# Shaping an antibody interface on a Tli4 immunity protein

The surface this antibody covers has several parts: a helix carrying both glutamates and hydrophobic side chains, a set of strands bearing aromatic residues and arginines, and the loops that border them. It belongs to a Tli4 family immunity protein from the type VI secretion system of Enterobacteriaceae.

Target sequence: METEHGITLYKSRKKINGLEISEWWVRKQIMLNSEPSRDYEFNLAIHEDKKNNKQLLKLVMNYSVDILHADNALTEHELMALWESITGTIKYHPTQW

Starting antibody Fv: VH: QVQLQQSGAEVKKPGESLKISCEASGYVSKYERFGWVRQMPGKGLEWMGIIFLFSNDSRYSPPFQGQVTITADRSITTAYLEWSSLKASDTAMYYCARIDTDSDEDVLDPWGQGTLVTVSS VL: DIQMTQSPDSLAVSLGERATINCESSQTLLNDENGYSYLAWYQQKPGQPPKLLISWVSKRASGVPDRFSGSGSGTSFTLTISSLQAEDVAVYYCQQEYELRFTFGQGTRLEIK

Modelled complex:
Amino acid sequence: METEHGITLYKSRKKINGLEISEWWVRKQIMLNSEPSRDYEFNLAIHEDKKNNKQLLKLVMNYSVDILHADNALTEHELMALWESITGTIKYHPTQW
Amino acid sequence: QVQLQQSGAEVKKPGESLKISCEASGYVSKYERFGWVRQMPGKGLEWMGIIFLFSNDSRYSPPFQGQVTITADRSITTAYLEWSSLKASDTAMYYCARIDTDSDEDVLDPWGQGTLVTVSS
Amino acid sequence: DIQMTQSPDSLAVSLGERATINCESSQTLLNDENGYSYLAWYQQKPGQPPKLLISWVSKRASGVPDRFSGSGSGTSFTLTISSLQAEDVAVYYCQQEYELRFTFGQGTRLEIK
């Protein structure tokens, strides 16, 4: 596979009311502007649970911690809680066909 | 502040099953992750694997994949290390540790007190 | 997996003298160009669990005396005890982390000469 630069912190796949909901949370250690950074990417994708598998929504939250200047950064646990509070507001409605 | 309390020492025979525990107390987040470390008599430290408390997802170091099972019970914030069939070579001290990521560090702090497992005929 | 090799396997140092323990990784550790790597040092006294001493190559953990210092980059890292005290008799382990996979060195036993 390509160069692996991150760790999957969480992943899930659910089917709700004719929709397929995928989540995956990734943490990466990268160089950003020639400085070390810890980057987080939280993803949620919703597709139709049909043969064409049409994407209906993609939600992404990105957060970067400048490792050298992390005094006011959110912690990893705080980021996870923030993401869950955001995604917890999403309502799923059945498709009408 | 998290404290880790492990179950007591075990003396077992080859072929027996065993499940040892590591209970976390104090300020314990649902997002905590715990690891297991083996130390064979007179030897160094060996990383065995990790459990993600909130997802109950386990990941193993290659030598331990398929050799042990790491699980957790979120209701009592306890991680477990389990063997279905012990071997004499499983004789070792087993430590649990919290993976501390809060200060941009991926370190093991704190550690449990250890559980000595002795497997002999 | 990244292998960590310590040297020496053991050493004896007189009280008040400098002790130096080396750790070498089989691959360059990530984010190392500016001295920042996920490399830690642990101290294990007889009959006790390991204790975190240093994270991030050189960052002392809370309560760790100033005589402990870490340095290094690339594949080569060093733990230094500037003035050895009797309570520093222990086995010292280096440890790298990559994507929550941990690898320890084999350990270095430190004794008083």

Heavy and light chain residues take the prefixes H: and L:, target residues take none, and numbering runs sequentially along each chain. At the start, CDR-H1 lies against the helix from E76 to E84, CDR-H2 covers L9, Y10 and W25, and CDR-H3 reaches R27 and R38. The light chain meets I7, Q29 and the loop around I67.

All structures and binding outcomes here are computational estimates, and none has been measured. Each variant makes a single swap in the incumbent, the best design so far, and is judged against it.

## The rim of CDR-L1

The swap L:D32S is predicted to be helpful. Neither the aspartate nor the serine holds a steady contact with the target, so the contacts leave the gain unexplained. Removing a charge may change how the loop sits. The serine is carried forward in the new incumbent.

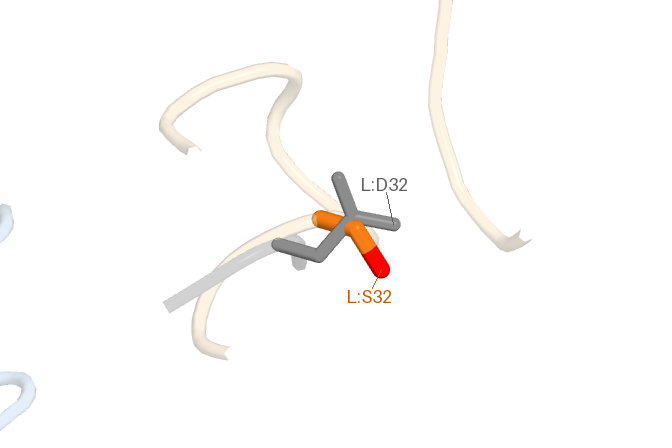
L:D32S has no target residue near enough to draw; in these close-ups the old side chain is gray, the new one orange and target residues blue. These views use one predicted model apiece and draw its polar contacts as dashes; the description keeps to bonds found in a majority of the models.

## Where CDR-H1 meets the helix

H:Y31S is predicted to be very harmful. In the incumbent, the tyrosine nestles against W25, H77, M80, A81 and E84, hydrogen bonding to E84 through its side chain and to H77 through its backbone. With serine, the complex cannot be modelled reliably. Serine keeps a hydroxyl, but it is probably too short to cover this patch or reach the glutamate.

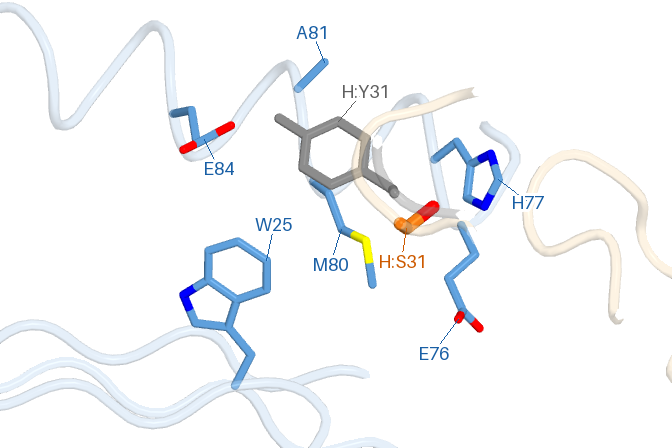
H:Y31S, laid onto the earlier design's pose, with W25, E76, H77, M80, A81 and E84.

A larger ring at the same position, H:Y31W, is also predicted to do great harm. No trustworthy binding arrangement emerges, so there are no new contacts to inspect. Tryptophan has ample aromatic surface, but it is wider than tyrosine and lacks the terminal hydroxyl. The site seems to care about shape as well as bulk.

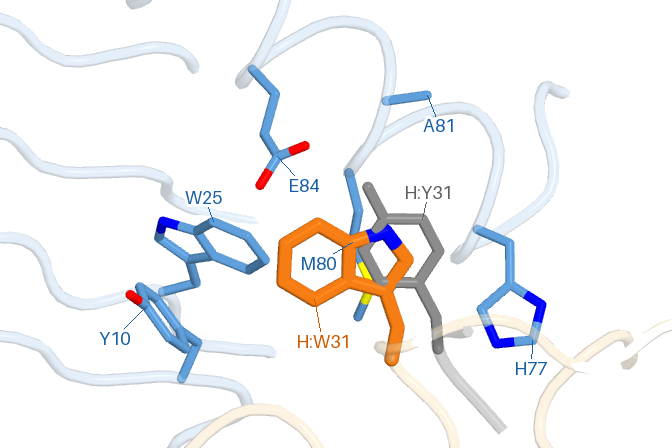
H:Y31W with Y10, W25, H77, M80, A81 and E84.

## CDR-L3 against the strand at I7

For L:L100I, the prediction is severe harm. The leucine rests on I7 in a simple hydrophobic contact, and its isomer leaves the docking uncertain. Isoleucine branches right next to the backbone, which could disturb the loop or misplace the nonpolar surface, though there is no dependable structure to confirm either.

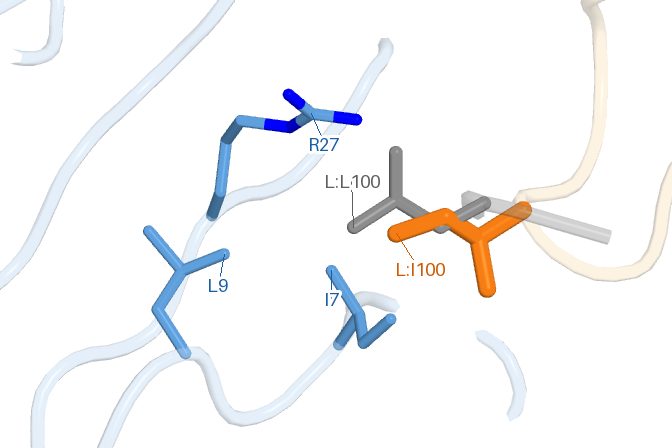
L:L100I, laid onto the earlier design's pose, with I7, L9 and R27.

L:L100Y is predicted to be harmful, though less so than isoleucine. The ring still lies on I7, but the surroundings rearrange. L:N31 picks up H5, and L:E33 meets I30 and pairs backbones with M31. Meanwhile H:D106 loses its salt bridge to R38, H:Y31 leaves W25 and L:L30 leaves Q29.

Tyrosine, like leucine, is unbranched at its first side-chain carbon, which may be why it is better tolerated, while its bulk may unsettle the neighbours. Leucine stays.

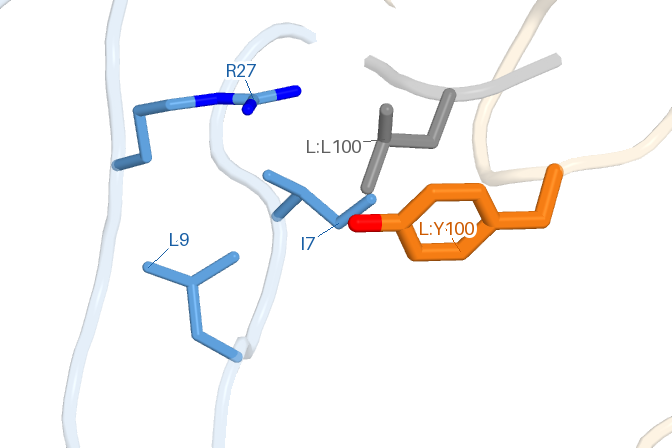
L:L100Y with I7, L9 and R27.

## CDR-H1 along the helix face

H:Y31N is predicted to be strongly harmful. The tyrosine's packing from W25 across to E84 gives way to a complex with no reliable placement. An amide can donate hydrogen bonds, but asparagine presumably lacks both the reach for E84 and the flat nonpolar face that suits M80 and A81.

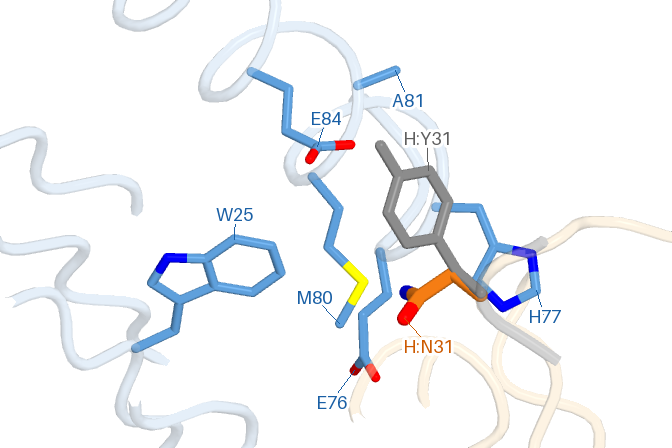
H:Y31N, laid onto the earlier design's pose, with W25, E76, H77, M80, A81 and E84.

The swap H:Y31F comes out as harmful in the prediction, but more mildly than the earlier replacements here. Phenylalanine keeps the same packing partners and the backbone hydrogen bond to H77, while the bond to E84 goes with the hydroxyl. In the light chain, L:Y38 gains a hydrogen bond to Q29, L:L30 slips off that residue, and L:E99 loses its bond to the G6 backbone.

This comparison suggests two jobs for the tyrosine: its six-membered ring seats the loop, and its hydroxyl adds a useful polar link.

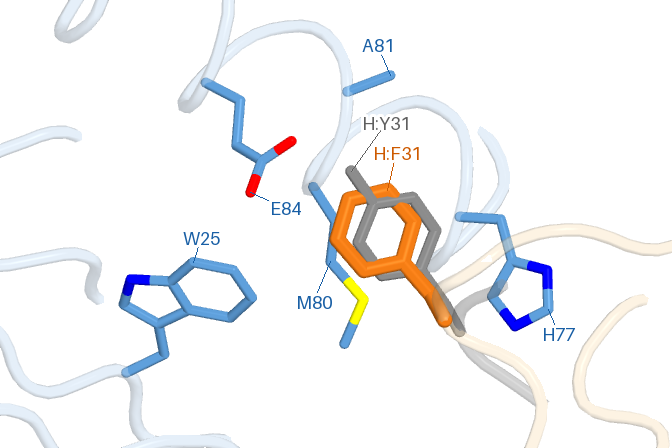
H:Y31F with W25, H77, M80, A81 and E84.

Two positions along, H:R33Y is predicted to be helpful. The arginine forms a salt bridge with E76, but it also sits close to the target's R27, another positive charge. Tyrosine gives up both interactions and only grazes L9, E76 and M80. Around it, H:F52 settles onto W25 and M80 and the H:T101 backbone hydrogen bonds to R38, while H:E32 comes off H77.

Relief from repulsion and better packing nearby plausibly outweigh the lost salt bridge. This variant becomes the incumbent.

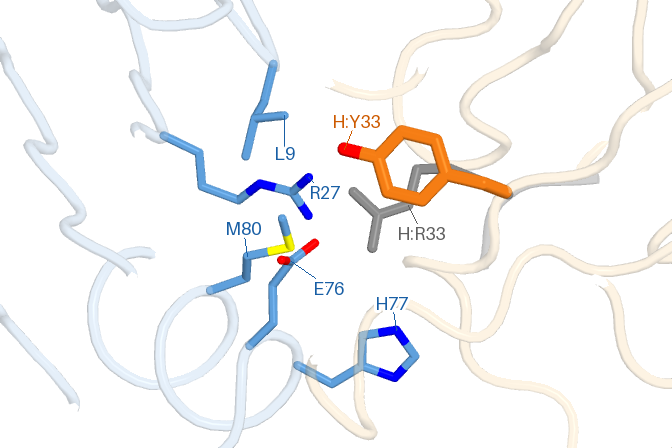
H:R33Y with L9, R27, E76, H77 and M80.

## CDR-L2 beside L68

L:K59R is predicted to be harmful. The lysine has no lasting contact with the target, and arginine merely brushes L68, a hydrophobic residue with little to offer a charged group. L:S32 also loses its packing on P36. These small changes do not clearly account for the result, and lysine is retained.

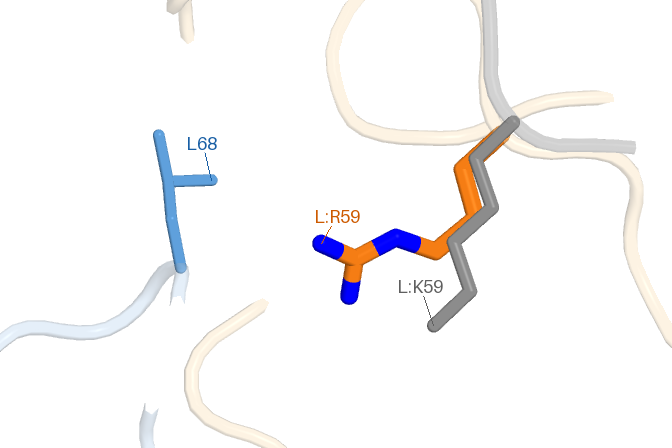
L:K59R with L68.

## The helix around H77

With H:Y31D, the predicted harm is large. The incumbent's tyrosine lies along H77, M80 and A81 and hydrogen bonds to E84, whereas the aspartate variant yields no credible model of the complex. Besides removing the ring, it would bring a negative charge toward a glutamate.

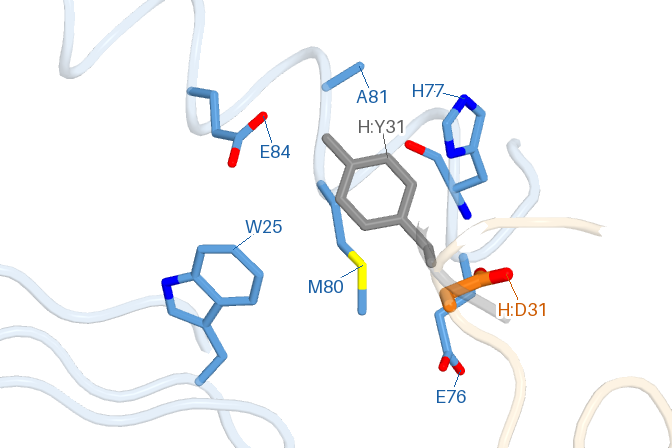
H:Y31D with W25, E76, H77, M80, A81 and E84.

H:Y31E is likewise predicted to be very harmful, and its position on the target is just as uncertain. The extra methylene adds reach, but a carboxylate is still a poor partner for E84 and a poor cover for M80. Since neutral serine and asparagine also fare badly, the missing ring may be explanation enough, even without repulsion.

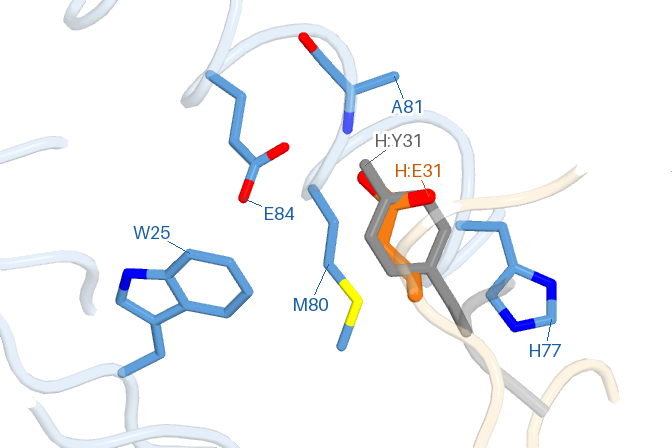
H:Y31E with W25, H77, M80, A81 and E84.

## CDR-H3 between the helix and R38

H:D102S is predicted to be highly harmful. The aspartate sits against T75 and H77, hydrogen bonding to T75 and to the backbone of E76 and H77. Serine makes only glancing contact with T75. CDR-L1 shifts too: L:N34 takes over from L:S32 on P36, and L:E33 loses its packing and backbone pairing with S34.

The first turn of a helix exposes backbone NH groups and favors a nearby negative charge. The aspartate probably caps this helix in a way the shorter, neutral serine cannot.

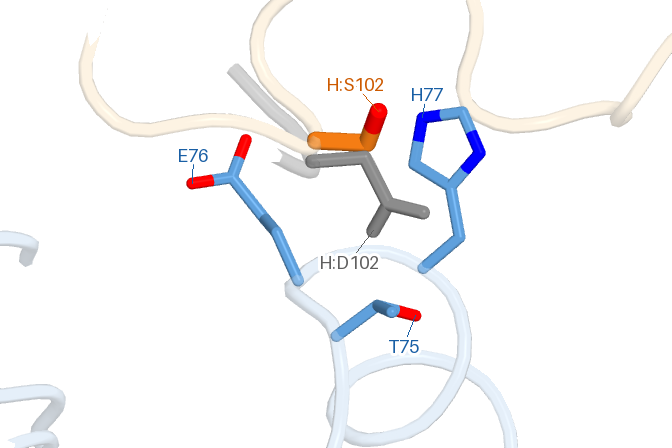
H:D102S with T75, E76 and H77.

In the same loop, H:E105L is predicted to be helpful. The glutamate has no stable target partner, and leucine only skims R38. The larger changes lie elsewhere: H:T101 packs against E76, and L:Y36 both packs against Q29 and forms a backbone hydrogen bond with it. In exchange, L:S32 leaves P36 and H:D102 loses its bonds to T75 and the E76 backbone, so those particular bonds are evidently not indispensable.

The benefit looks indirect, perhaps from dropping an unpaired charge in a very acidic loop. The leucine joins the incumbent.

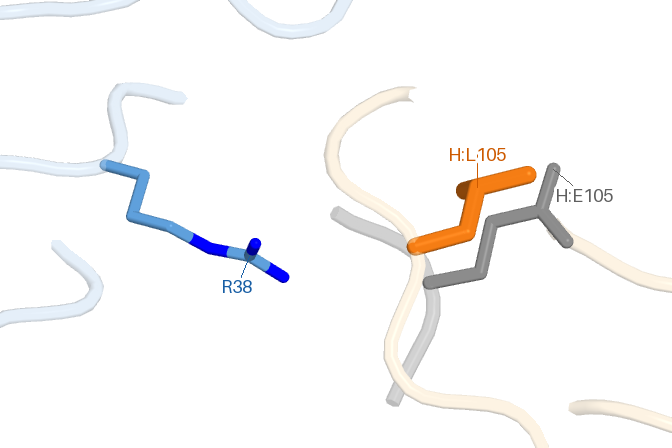
H:E105L with R38.

## CDR-H2 over Y10

The prediction for H:S55K is that it is very harmful. Serine simply rests on Y10. Lysine keeps that contact, reaches W25 and forms a salt bridge with E84, but the antibody shifts on the target. H:Y33 gains contacts with M80 and the L9 backbone, and H:F52 gains Y10. However, H:K30 loses its own salt bridge to E84, and H:Y31 loses both its packing and its hydrogen bond there.

The new ion pair thus appears to come at the expense of established interactions with the same glutamate.

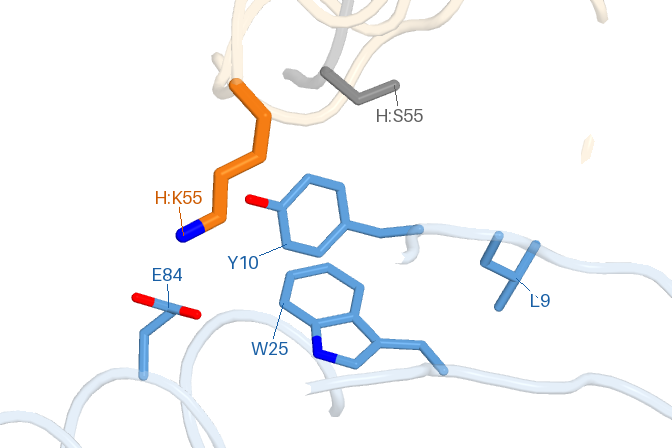
H:S55K with L9, Y10, W25 and E84.

H:S55I, too, is predicted to cause major harm. Isoleucine still touches Y10, yet H:Y33 comes away from L9, H:F52 from W25 and L:Y36 from M31. With a long charged residue and a branched hydrophobic one both faring poorly, the simplest inference is that this position has little room. Serine remains.

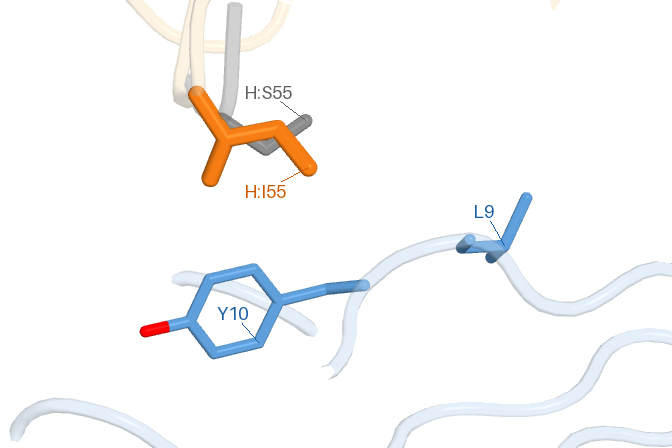
H:S55I with L9 and Y10.

## CDR-H1 at H77 and E84

Made in the current incumbent, which now includes H:Y33 and H:L105, H:Y31F is again predicted to be harmful. The ring keeps H77, M80 and A81, adds W25 and preserves the backbone bond to H77, but it loses all contact with E84. H:S29 also loses its hydrogen bond to H77, and L:Y36 leaves S37, while L:L30 gains M31. The same outcome in two backgrounds strengthens the case for the hydroxyl.

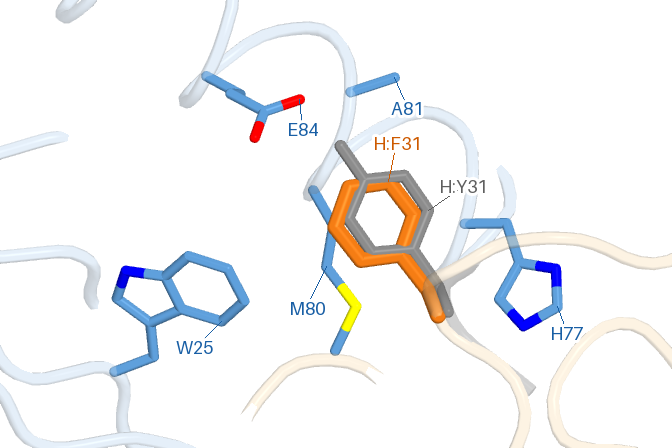
H:Y31F with W25, H77, M80, A81 and E84.

H:S29L is predicted to be harmful. Serine both touches H77 and hydrogen bonds to it, whereas leucine can only touch it. Further off, H:Y33 loses L9 and L:Y98 loses its hydrogen bond to H5. A small polar partner seems to suit this histidine better than added nonpolar bulk, and the incumbent is unchanged.

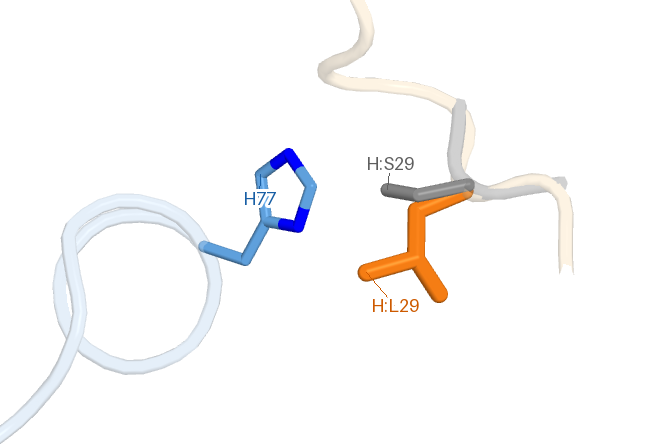
H:S29L with H77.

## What this surface asks of a binder

The best design overall carries L:D32S, H:R33Y and H:E105L. It is predicted to bind far better than the starting antibody, and its interface is modelled with confidence.

Final sequence: VH: QVQLQQSGAEVKKPGESLKISCEASGYVSKYEYFGWVRQMPGKGLEWMGIIFLFSNDSRYSPPFQGQVTITADRSITTAYLEWSSLKASDTAMYYCARIDTDSDLDVLDPWGQGTLVTVSS VL: DIQMTQSPDSLAVSLGERATINCESSQTLLNSENGYSYLAWYQQKPGQPPKLLISWVSKRASGVPDRFSGSGSGTSFTLTISSLQAEDVAVYYCQQEYELRFTFGQGTRLEIK

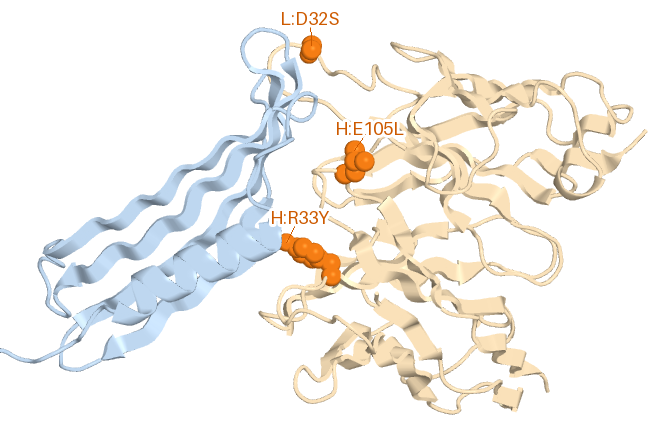
The whole final complex, with the target in pale blue, the binder in pale orange and side chains that differ from the start as orange spheres.

On the helix, the predictions favor tyrosine at H:31, with its ring against H77, M80 and A81 and its hydroxyl on E84. They also favor a small hydrogen-bonding serine at H:29 and an aspartate at H:102, by the start of the helix. At H:33, tyrosine is preferred to arginine, and in the final model it packs on L9 and hydrogen bonds to E76.

On the strands, they favor a small residue at H:55 over Y10 and leucine at L:100 against I7. The final model also relies on aromatic packing from H:F52, H:F54, L:Y36 and L:W56, and on salt bridges from H:D106 to R27 and R38, L:E97 to R27 and H:K30 to E84, although none of these positions was varied.

The predictions argue against replacing the H:31 tyrosine, enlarging H:55, placing a positive charge beside R27 or competing for E84. Neutral residues are favored at L:32 and H:105, where the original acids have no steady partner, while the acid at H:102, which does engage the target, is best kept.